# Fitting an antibody to malonate decarboxylase acyl carrier protein

The binder covers a surface of malonate decarboxylase acyl carrier protein made from an exposed strand near the N-terminus, the loop after it and a neighbouring helix. Every structure and binding outcome here is computed, with no experimental measurement behind it.

Target sequence: METLTFEFPAGAPARGRALAGCVGSGDLEVLLEPAAGGALSIQVVTSVNGSGPRWQQLFARVFAASTAPAASIRIHDFGATPGVVRLRLEQALEEAGHD

The starting binder is an antibody Fv: VH: EVQLVESGGGLVQPGGSLRLSCAASGFYLDPLSMNWVRQAPGKGLEWVGEIEIKSNGYTTHYAESVKGRFTISRDDSKNSLYLQMNSLKTEDTAVYYCARFDKFIMRDSNGEDLLKPWGQGTTVTVSS VL: DIVMTQTPLSLSVTPGQPASISCKSSQSVLDKYGRTLLNWVLQKPGQSPQRLIYEASNRASGVPDRFSGSGSGTDFTLKISRVEAEDVGVYYCMQYYSPSTFGQGTKLEIK

Folding the sequences together gives this model.
């Protein structure tokens, strides 16, 4: 298991918290909580070693730079494909009321 | 290995042109506003210009001293930043660095930051 | 452009003694989200610059806790609680609110 932490500039706080996905092979769990202060913080616990650059690029695609919410996101990844990861992140964002 | 490496420096005559490159490995430039900074021999750091990310339209900004002569571009598919320098003057002689100033952080399990803020520099000498 | 003024421009310090560097901006470098877009950069002799402090007060990865940044608005300070031999170099404050500018630099030497 590898733990990665990310911090990005962000816009307005997320409007609510969200939980998406599940604990299971080929899936991931995403917990999103609002935060103040113009930053997005993400912690990824993943079973896939050396995946940092892949996560960085995926987050850049999901969170168009100036529109990322101010939030704390915790991810527990069980080997999800990029498509599943994107789905769960977008699901959490929608549930949290973020555009 | 995490790296940010400039290349393309060299000796050029006044009025000439030179193209610098900056390549990242071990992380992606996509989400990062990137900058060129130069340092003339024995002098301090001087900002040259910036290029913003794709979602901001790749907008560029330049110091007055280089506006109209220098052009910054990026190719995110090649993970690279470029500086095209035209109409070079002797006062453009410097070490040129690519850099980012934002708070973006990516840390591994050992707490090491995997996003490099400064490159190693490439030397440009403009001399007759 | 935002002018960054550093004082002193040169500093000679006995090892173990504190050091303090002042940086004043000609206008606020605070963005609309409450972030202070002010970094401190160290360039050791013969090396490329390295990030020391980001957003006025946060130490970069691997920077010892004897370094601290403070300030708000237009007045900023970098402090070294106990100067060590490896702290020799030139310290720059810089802002990236718009457009980016650097201070003149403060050369730190060991006495």
């Amino acid at each position: 298991m590898e733990t990665l932490t990310f911090e990005f500039p962000a816009g307005a706080p997320a409007r609510g918290r969200a939980l998406a996905g599940c604990v299971g092979s080929g899936d991931l769990e995403v917990l999103l909580e609002p935060a103040a202060g113009g930053a997005l913080s993400i912690q990824v616990v993943t079973s896939v070693n050396g995946s940092g650059p892949r996560w960085q690029q995926l987050f850049a695609r999901v969170f168009a730079a100036s529109t990322a919410p101010a939030a704390s996101i915790r991810i527990h990844d069980f080997g999800a494909t990029p498509g599943v990861v994107r789905l769960r992140l977008e699901q959490a964002l929608e549930e949290a009321g973020h555009d | 290995e995490v790296q940010l490496v400039e290349s393309g420096g060299g000796l050029v005559q006044p009025g000439g042109s030179l193209r610098l490159s900056c390549a990242a490995s071990g992380f992606y430039l996509d989400p990062l506003s990137m900058n060129w900074v130069r340092q003339a021999p024995g002098k301090g750091l001087e900002w040259v210009g910036e290029i913003e990310i794709k979602s901001n339209g790749y907008t560029t900004h330049y110091a007055e001293s280089v506006k109209g002569r220098f052009t910054i571009s990026r190719d995110d598919s090649k993970n690279s930043l470029y500086l095209q320098m035209n109409s070079l003057k002797t006062e453009d002689t410097a070490v040129y660095y690519c850099a980012r100033f934002d708070k973006f952080i990516m840390r591994d399990s050992n707490g090491e930051d995997l996003l490099k803020p400064w490159g190693q520099g490439t030397t440009v000498t403009v001399s007759s | 452009d935002i002018v960054m003024t550093q004082t002193p421009l040169s500093l000679s310090v006995t090892p173990g003694q504190p050091a303090s560097i002042s940086c004043k901006s000609s206008q606020s470098v605070l963005d609309k989200y409450g972030r202070t877009l002010l970094n401190w950069v160290l360039q050791k002799p013969g090396q490329s610059p390295q990030r020391l402090i980001y957003e006025a007060s946060n130490r970069a990865s691997g920077v010892p806790d004897r370094f601290s940044g403070s300030g708000s608005g237009t007045d900023f300070t970098l402090k070294i609680s106990r100067v060590e031999a490896e702290d020799v170099g030139v310290y720059y404050c810089m802002q990236y609110y718009s457009p980016s500018t650097f201070g003149q630099g403060t050369k730190l030497e060991i006495k």

Numbering is sequential along each chain and follows no antibody scheme. Binder residues are labelled heavy or light, and residues with neither label belong to the target.

At the start, the heavy CDR-H3 loop runs alongside the target strand, with heavy Ile105, heavy Arg107 and heavy Ser109 forming backbone hydrogen bonds to Glu7, Thr5 and Thr3 respectively. CDR-H1 lies against the helix around Gln56, while CDR-L1 covers Pro9 and Gly11. Each mutant is built on the baseline, meaning the best design so far, and compared with it.

1. For binding to the target, heavy P31G is predicted to be beneficial. The CDR-H1 proline rests against Gln56 and Ala60, whereas glycine only grazes Ala60, and heavy Met106 gains contact with Gln56. Removing the rigid ring may let the loops settle more comfortably around the helix, so less contact at one position need not be a loss overall. This mutant becomes the baseline.

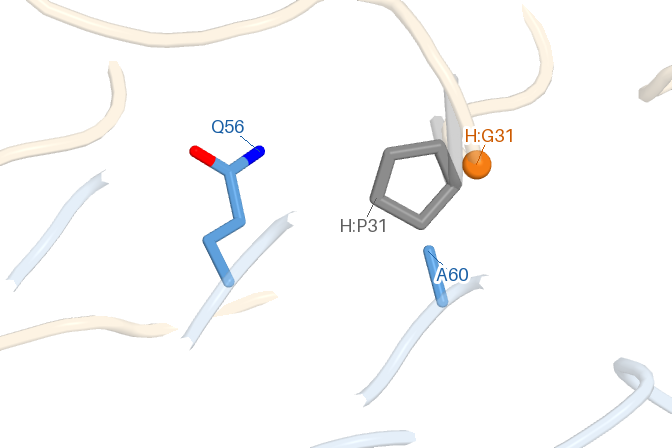
Heavy P31G beside target Gln56 and Ala60, with the old side chain gray, the new one orange and target residues blue. Each close-up shows one of several predicted models, with close polar atoms joined by dashes; the text follows the consensus of the predictions, so the two can differ.

2. Relative to the baseline, heavy K103M raises predicted affinity. In CDR-H3, the lysine lies against Glu7, Phe8 and Pro9 and forms a salt bridge with Glu7. Methionine keeps the packing without the bridge, and light Tyr54 also loses its hydrogen bond to Glu7. A plausible reading is that stripping water from a charge beside Phe8 and Pro9 costs more than the bridge repays. The mutation is carried forward.

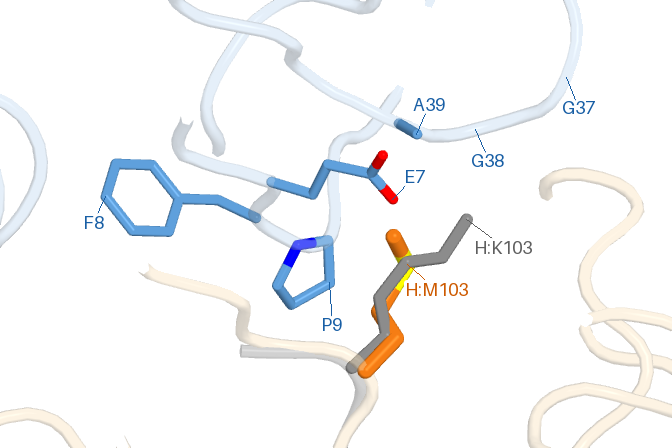
Heavy K103M with target Glu7, Phe8 and Pro9.

3. With heavy D30S and heavy M106K included, the binder is expected to underperform the baseline badly. In the baseline, heavy Asp30 only brushes Gln56 and Ala60, while heavy Met106 nestles between strand and helix against Phe6, Gly52 and Gln56. The mutant cannot be placed reliably on the target, so its contacts are unknown. A charge in that largely nonpolar niche is a likely problem, but the two mutations are not separated. Neither is kept.

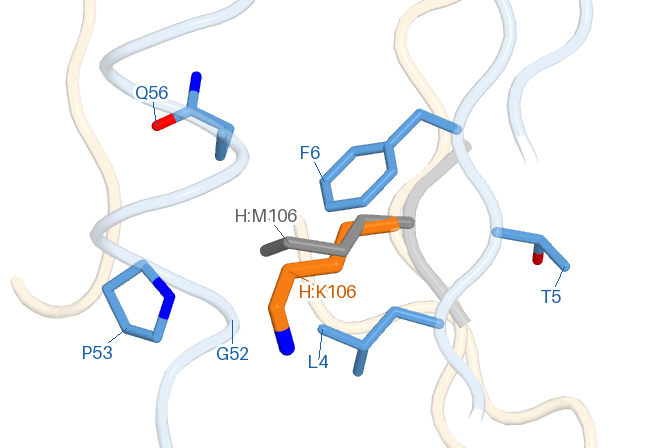
Heavy M106K with target Phe6, Gly52 and Gln56.

4. Heavy D30N is computed to be neutral for binding. In place of the aspartate's glancing contacts with the helix, asparagine hydrogen-bonds to Gln57. Meanwhile heavy Ser55 in CDR-H2 loses its hydrogen bond to the Ala64 backbone, and the gain and loss may cancel. The baseline keeps its aspartate.

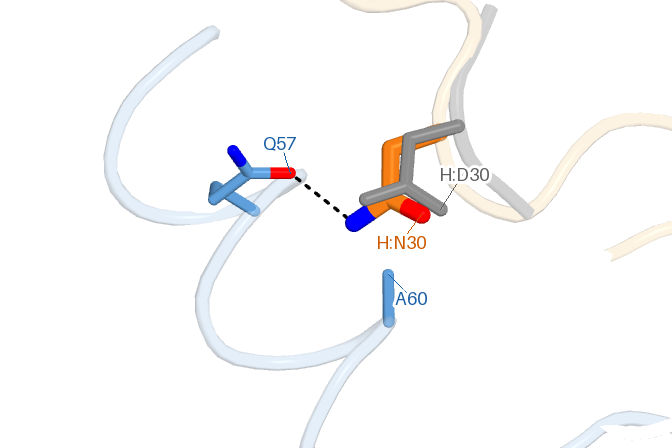
Heavy D30N with target Gln57 and Ala60.

5. Against the baseline, light R35F sharply lowers modelled affinity. The CDR-L1 arginine lies against Pro9 and Gly38, and with phenylalanine no dependable binding pose emerges. Arginine offers a flexible stem for packing and a tip that is comfortable in water, a combination a rigid, nonpolar ring may be unable to replace. The arginine stays.

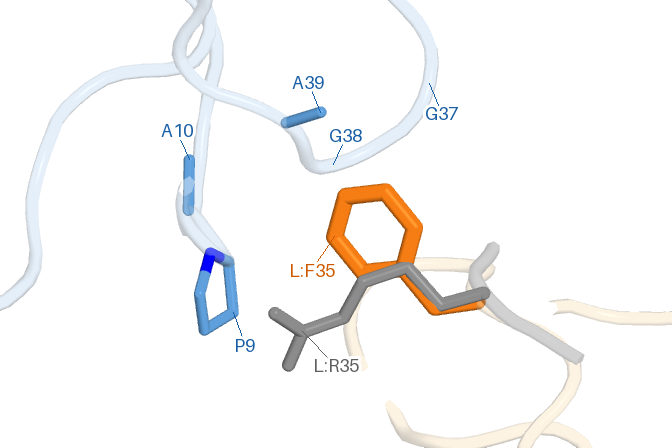
Light R35F, laid onto the earlier design's pose, with target Pro9, Ala10 and Gly38.

6. A binder carrying heavy Y28F is expected to track the baseline closely. Either ring in CDR-H1 sits against Pro53 and Gln57, and the backbone hydrogen bond to Gln56 persists. Phenylalanine is tyrosine without its hydroxyl, so that group appears to contribute little here. The mutation is not adopted.

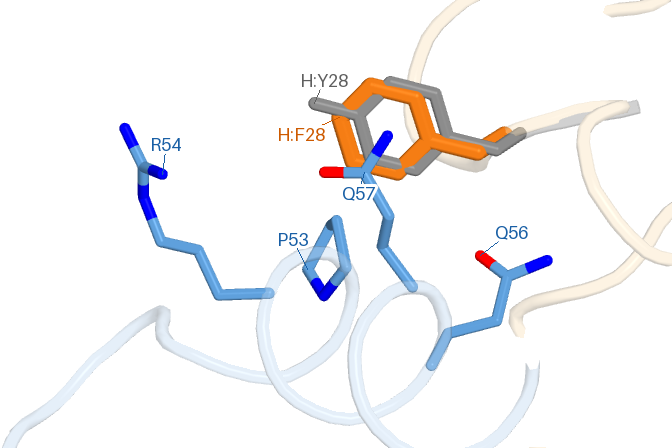
Heavy Y28F with target Pro53, Gln56 and Gln57.

7. For predicted binding, light Y33T is neutral. The CDR-L1 tyrosine covers Gly11, whereas the much smaller threonine just reaches Ala10. Losing the ring at no evident cost suggests that this loop contact carries little of the interface. The baseline is unchanged.

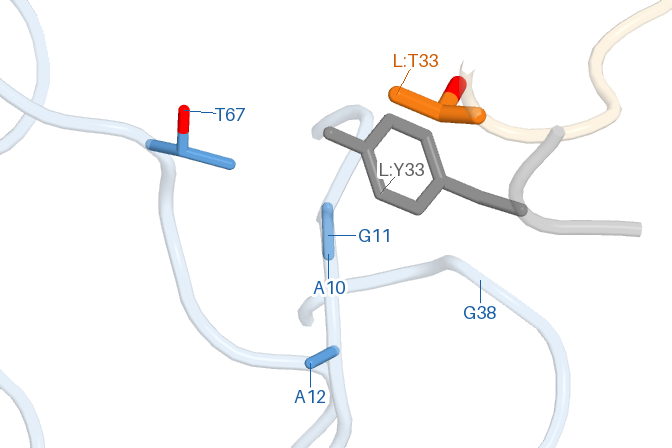
Light Y33T with target Ala10, Gly11 and Ala12.

8. Together, heavy M103Y and heavy F104R lower predicted affinity from the baseline. Tyrosine at heavy 103 keeps the methionine's contact with Glu7 but loses Phe8 and Pro9. Arginine at heavy 104 still meets Phe8 and Pro9, though it puts a charged side chain where an aromatic ring was. Either change could weaken the cover over this nonpolar patch, and a new salt bridge from heavy Asp30 to Arg61 does not rescue the mutant. Both mutations are dropped.

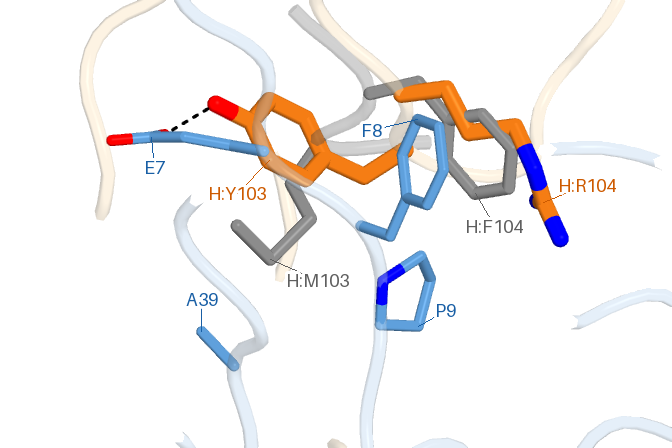
Heavy M103Y and heavy F104R with target Glu7, Phe8 and Pro9.

9. With heavy S109K included, the binder is predicted to underperform the baseline. Lysine preserves the backbone pairing with Thr3 but loses the serine's additional hydrogen bond to that residue's backbone. Elsewhere, heavy Met103 leaves Glu7, which gains a salt bridge with heavy Arg107 and a hydrogen bond with light Tyr54, and heavy Asp30 pairs with Arg61. The decline despite these gains suggests that the small hydroxyl helps fasten this end of the strand. Serine is retained.

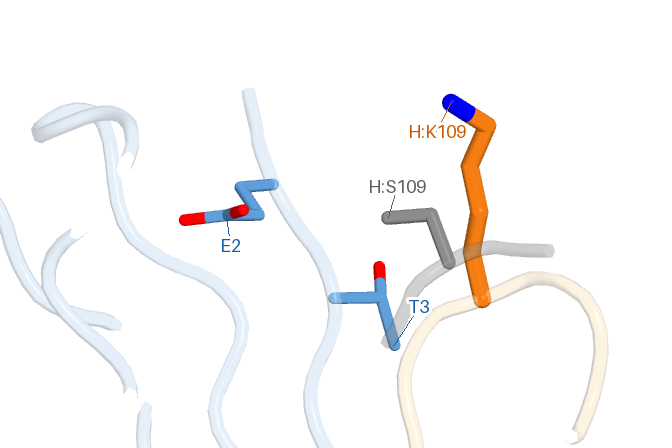
Heavy S109K with target Glu2 and Thr3.

10. Heavy I105M is modelled as neutral for binding. Both residues lie against Glu7 and pair with its backbone, although heavy Met103 loses its own Glu7 contact in the mutant. This position probably works mainly through its main chain, leaving some freedom in the choice of hydrophobic side chain. Isoleucine remains.

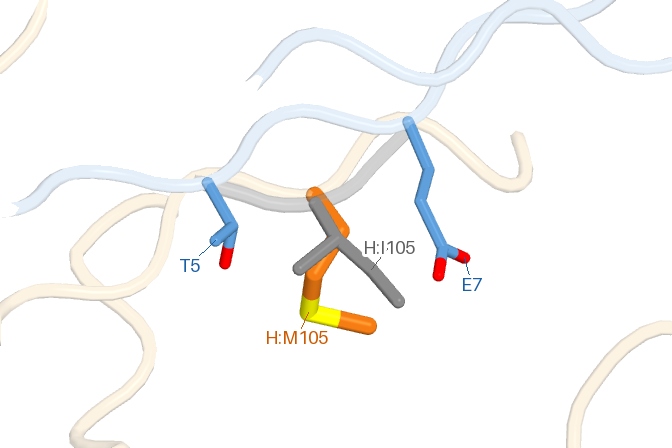
Heavy I105M with target Thr5 and Glu7.

11. Compared with the baseline, heavy M106Y lowers computed affinity. Tyrosine keeps the contacts with Phe6, Gly52 and Gln56 and adds Pro53, while heavy Asp30 gains a salt bridge to Arg61. However, heavy Met103 comes away from Glu7 and Phe8, and heavy Ser55 loses its bond to Ala64. The bulky ring seems to fit only by displacing other parts of the binder, and it is not kept.

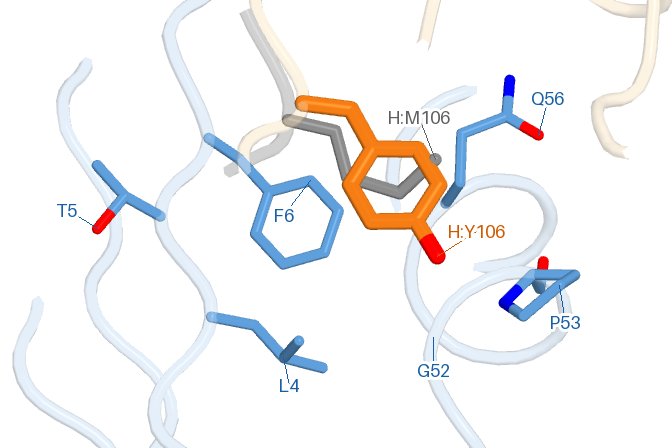
Heavy M106Y with target Phe6, Gly52, Pro53 and Gln56.

12. Carrying heavy L32F and light Y33L, the binder is expected to fall short of the baseline. Phenylalanine at heavy 32 turns a marginal contact with Gln56 into closer packing, and leucine at light 33 meets Thr67 instead of Gly11. Heavy Asp30 gains bonds to Gln57 and Arg61, while heavy Met103 loses Glu7. These changes suggest a shifted pose, but they do not explain the decline or assign it to either mutation. The baseline stands.

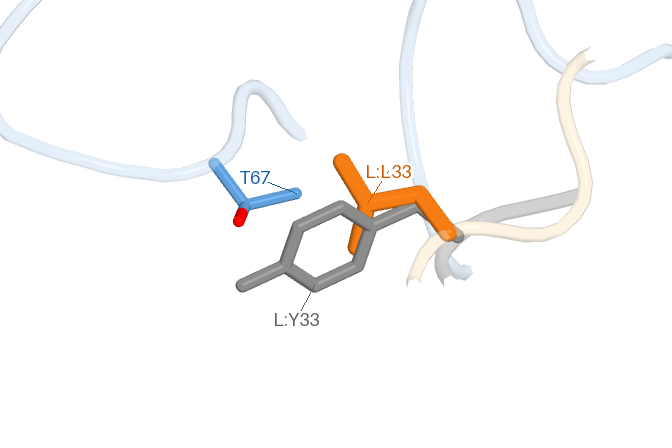
Light Y33L with target Thr67, the old binder laid onto the new pose.

13. For binding to the target, heavy D108Q is predicted to be detrimental. The CDR-H3 aspartate only skims Thr3 and Leu4, and glutamine adds merely a faint contact with Glu2. Yet heavy Ser109 loses its additional bond to the Thr3 backbone, and heavy Ser55 its bond to Ala64. The aspartate may help shape the loop so that its neighbour can engage the target. It stays in place.

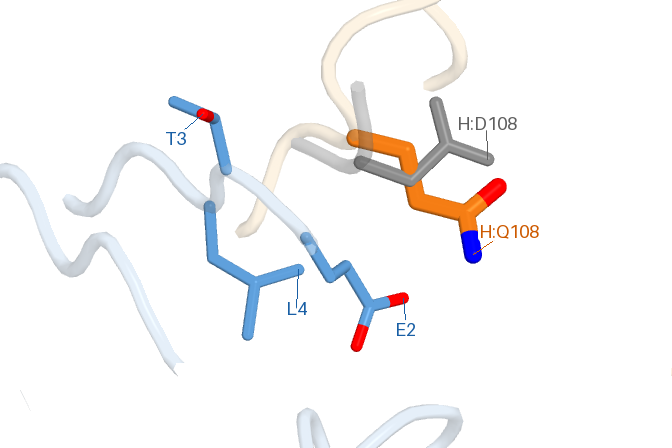
Heavy D108Q with target Glu2, Thr3 and Leu4.

14. Heavy Y28F combined with heavy L115F takes predicted affinity far below the baseline. Heavy Phe28 retains the tyrosine's contacts and adds packing against Gln56. In CDR-H3, heavy Phe115 also presses on Gln56, which the leucine hardly reached. Heavy Met106 loses Gln56, and heavy Ser55 its bond to Ala64. Since heavy Y28F alone is neutral, suspicion falls on heavy L115F or the combination, perhaps through crowding around Gln56. Neither is carried forward.

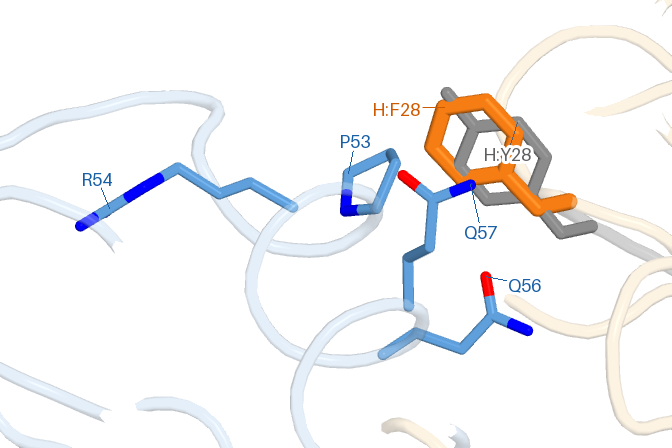
Heavy Y28F with target Pro53, Gln56 and Gln57.

15. With heavy Y28F and heavy M106Y included, the binder is computed to underperform the baseline. Contacts at heavy 28 are unchanged. Heavy Tyr106 again adds Pro53 and now also hydrogen-bonds to the Gly52 backbone, but the changes elsewhere repeat those of mutant 11, including the losses at heavy Met103 and heavy Ser55. The single mutants point to heavy M106Y as the cause, with the new bond apparently unable to pay for the bulk. The pair is set aside.

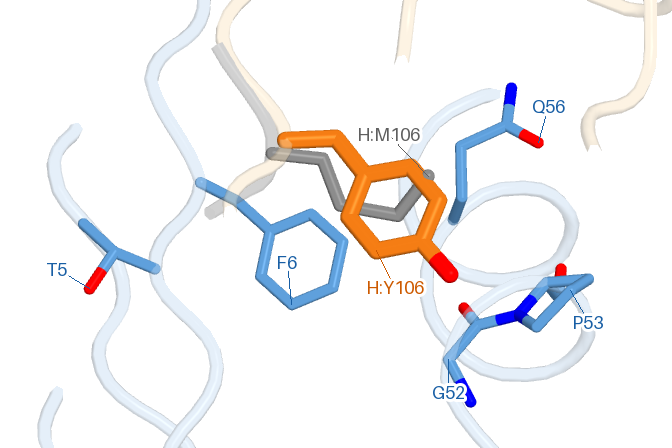
Heavy M106Y with target Phe6, Gly52, Pro53 and Gln56.

16. The pairing of heavy M106I and heavy D108Y is predicted to be strongly detrimental. Isoleucine, shorter and branched, holds Phe6 and Gln56 but misses Gly52, which heavy Leu114 now contacts. Tyrosine at heavy 108 replaces faint contacts with packing against Glu2 and Leu4, yet heavy Ser109 loses its additional Thr3 bond, as in mutant 13. Both a poorly filled niche and a disturbed loop could contribute. Neither mutation is kept.

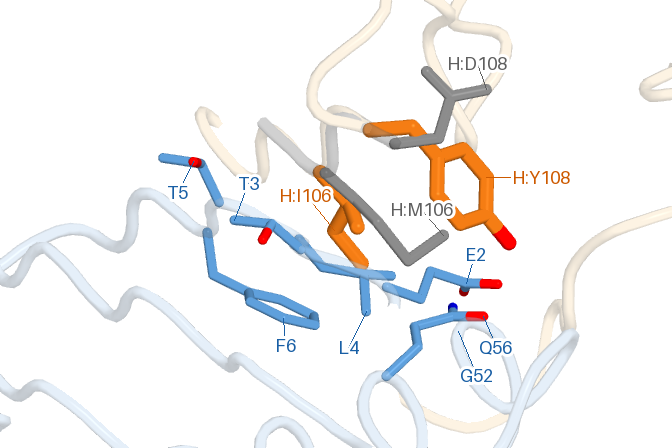
Heavy M106I and heavy D108Y with target Glu2, Leu4, Phe6, Gly52 and Gln56.

17. Relative to the baseline, heavy D30N with light D31H raises predicted affinity. Heavy Asn30 brushes Gln57 as well as Gln56 and Ala60, while light 31 in CDR-L1 makes no lasting target contact before or after. Elsewhere, Glu7 trades its contact with heavy Met103 for a salt bridge to heavy Arg107 and a hydrogen bond to light Tyr54, and light Tyr33 reaches Ala12. Because heavy D30N alone is neutral, light D31H probably acts indirectly, by itself or with its partner. Both enter the baseline.

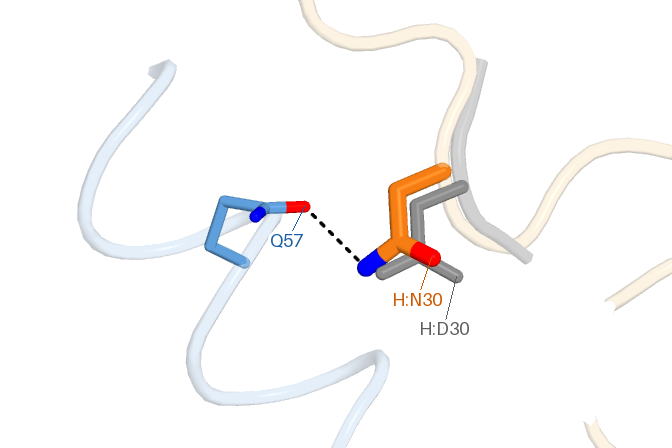
Heavy D30N with target Gln57.

18. With heavy F104R included, the binder is expected to fall far behind the new baseline. Arginine contacts Phe8 and Pro9 just as phenylalanine does, so the contacts alone do not explain the loss. Chemistry offers a likely reason: an aromatic ring suits the nonpolar rings of these two residues, whereas a charged group is costly to take out of water. This also fits mutant 8. Phenylalanine is retained.

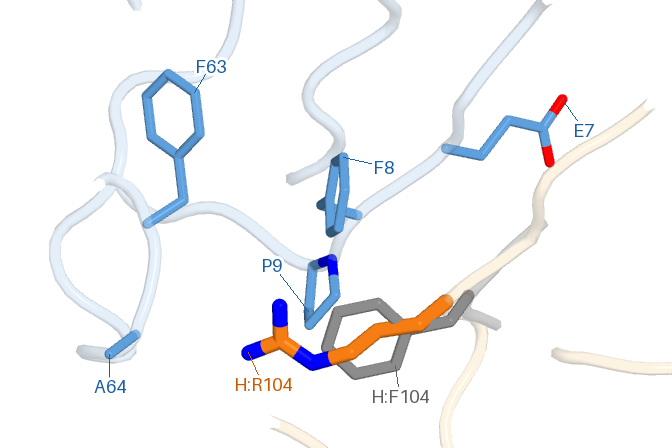
Heavy F104R with target Phe8, Pro9 and Phe63.

The best design overall is mutant 17, which carries heavy D30N, heavy P31G, heavy K103M and light D31H. It has a confidently modelled interface and is predicted to bind far better than the starting antibody.

Final sequence: VH: EVQLVESGGGLVQPGGSLRLSCAASGFYLNGLSMNWVRQAPGKGLEWVGEIEIKSNGYTTHYAESVKGRFTISRDDSKNSLYLQMNSLKTEDTAVYYCARFDMFIMRDSNGEDLLKPWGQGTTVTVSS VL: DIVMTQTPLSLSVTPGQPASISCKSSQSVLHKYGRTLLNWVLQKPGQSPQRLIYEASNRASGVPDRFSGSGSGTDFTLKISRVEAEDVGVYYCMQYYSPSTFGQGTKLEIK

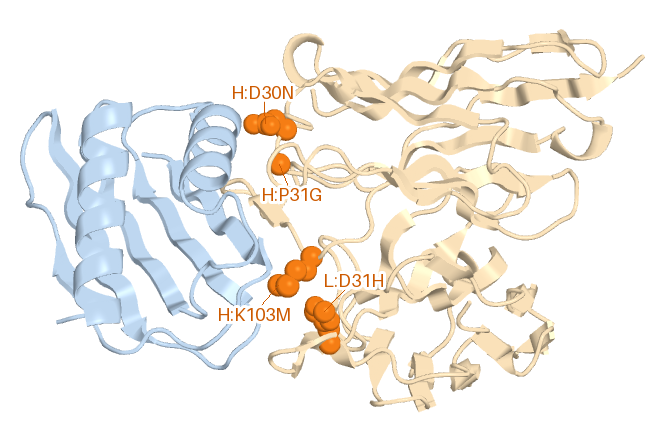
The whole final complex, with the target pale blue, the binder pale orange and side chains that differ from the start as orange spheres.

The predictions favor a binder that pairs its backbone with the target strand through heavy 105, 107 and 109. Isoleucine and methionine both serve at heavy 105, arginine at heavy 107 can reach Glu7, and serine at heavy 109 adds a bond to Thr3, apparently supported by heavy Asp108. Around this pairing they favor uncharged packing: methionine at heavy 103 and phenylalanine at heavy 104 over Phe8 and Pro9, and flexible methionine at heavy 106 between Phe6 and the helix.

Along the helix, they favor glycine at heavy 31 and accept tyrosine or phenylalanine at heavy 28. On the light chain, they favor keeping light Arg35, tolerate threonine at light 33, and support light His31 in the company of heavy Asn30. They argue against positive charge at heavy 103 or 104, a tyrosine at heavy 106 and, less certainly, extra aromatic bulk around Gln56. Added contacts appear to be a poor trade when they disturb the strand's hydrogen bonds or the nonpolar packing beside it.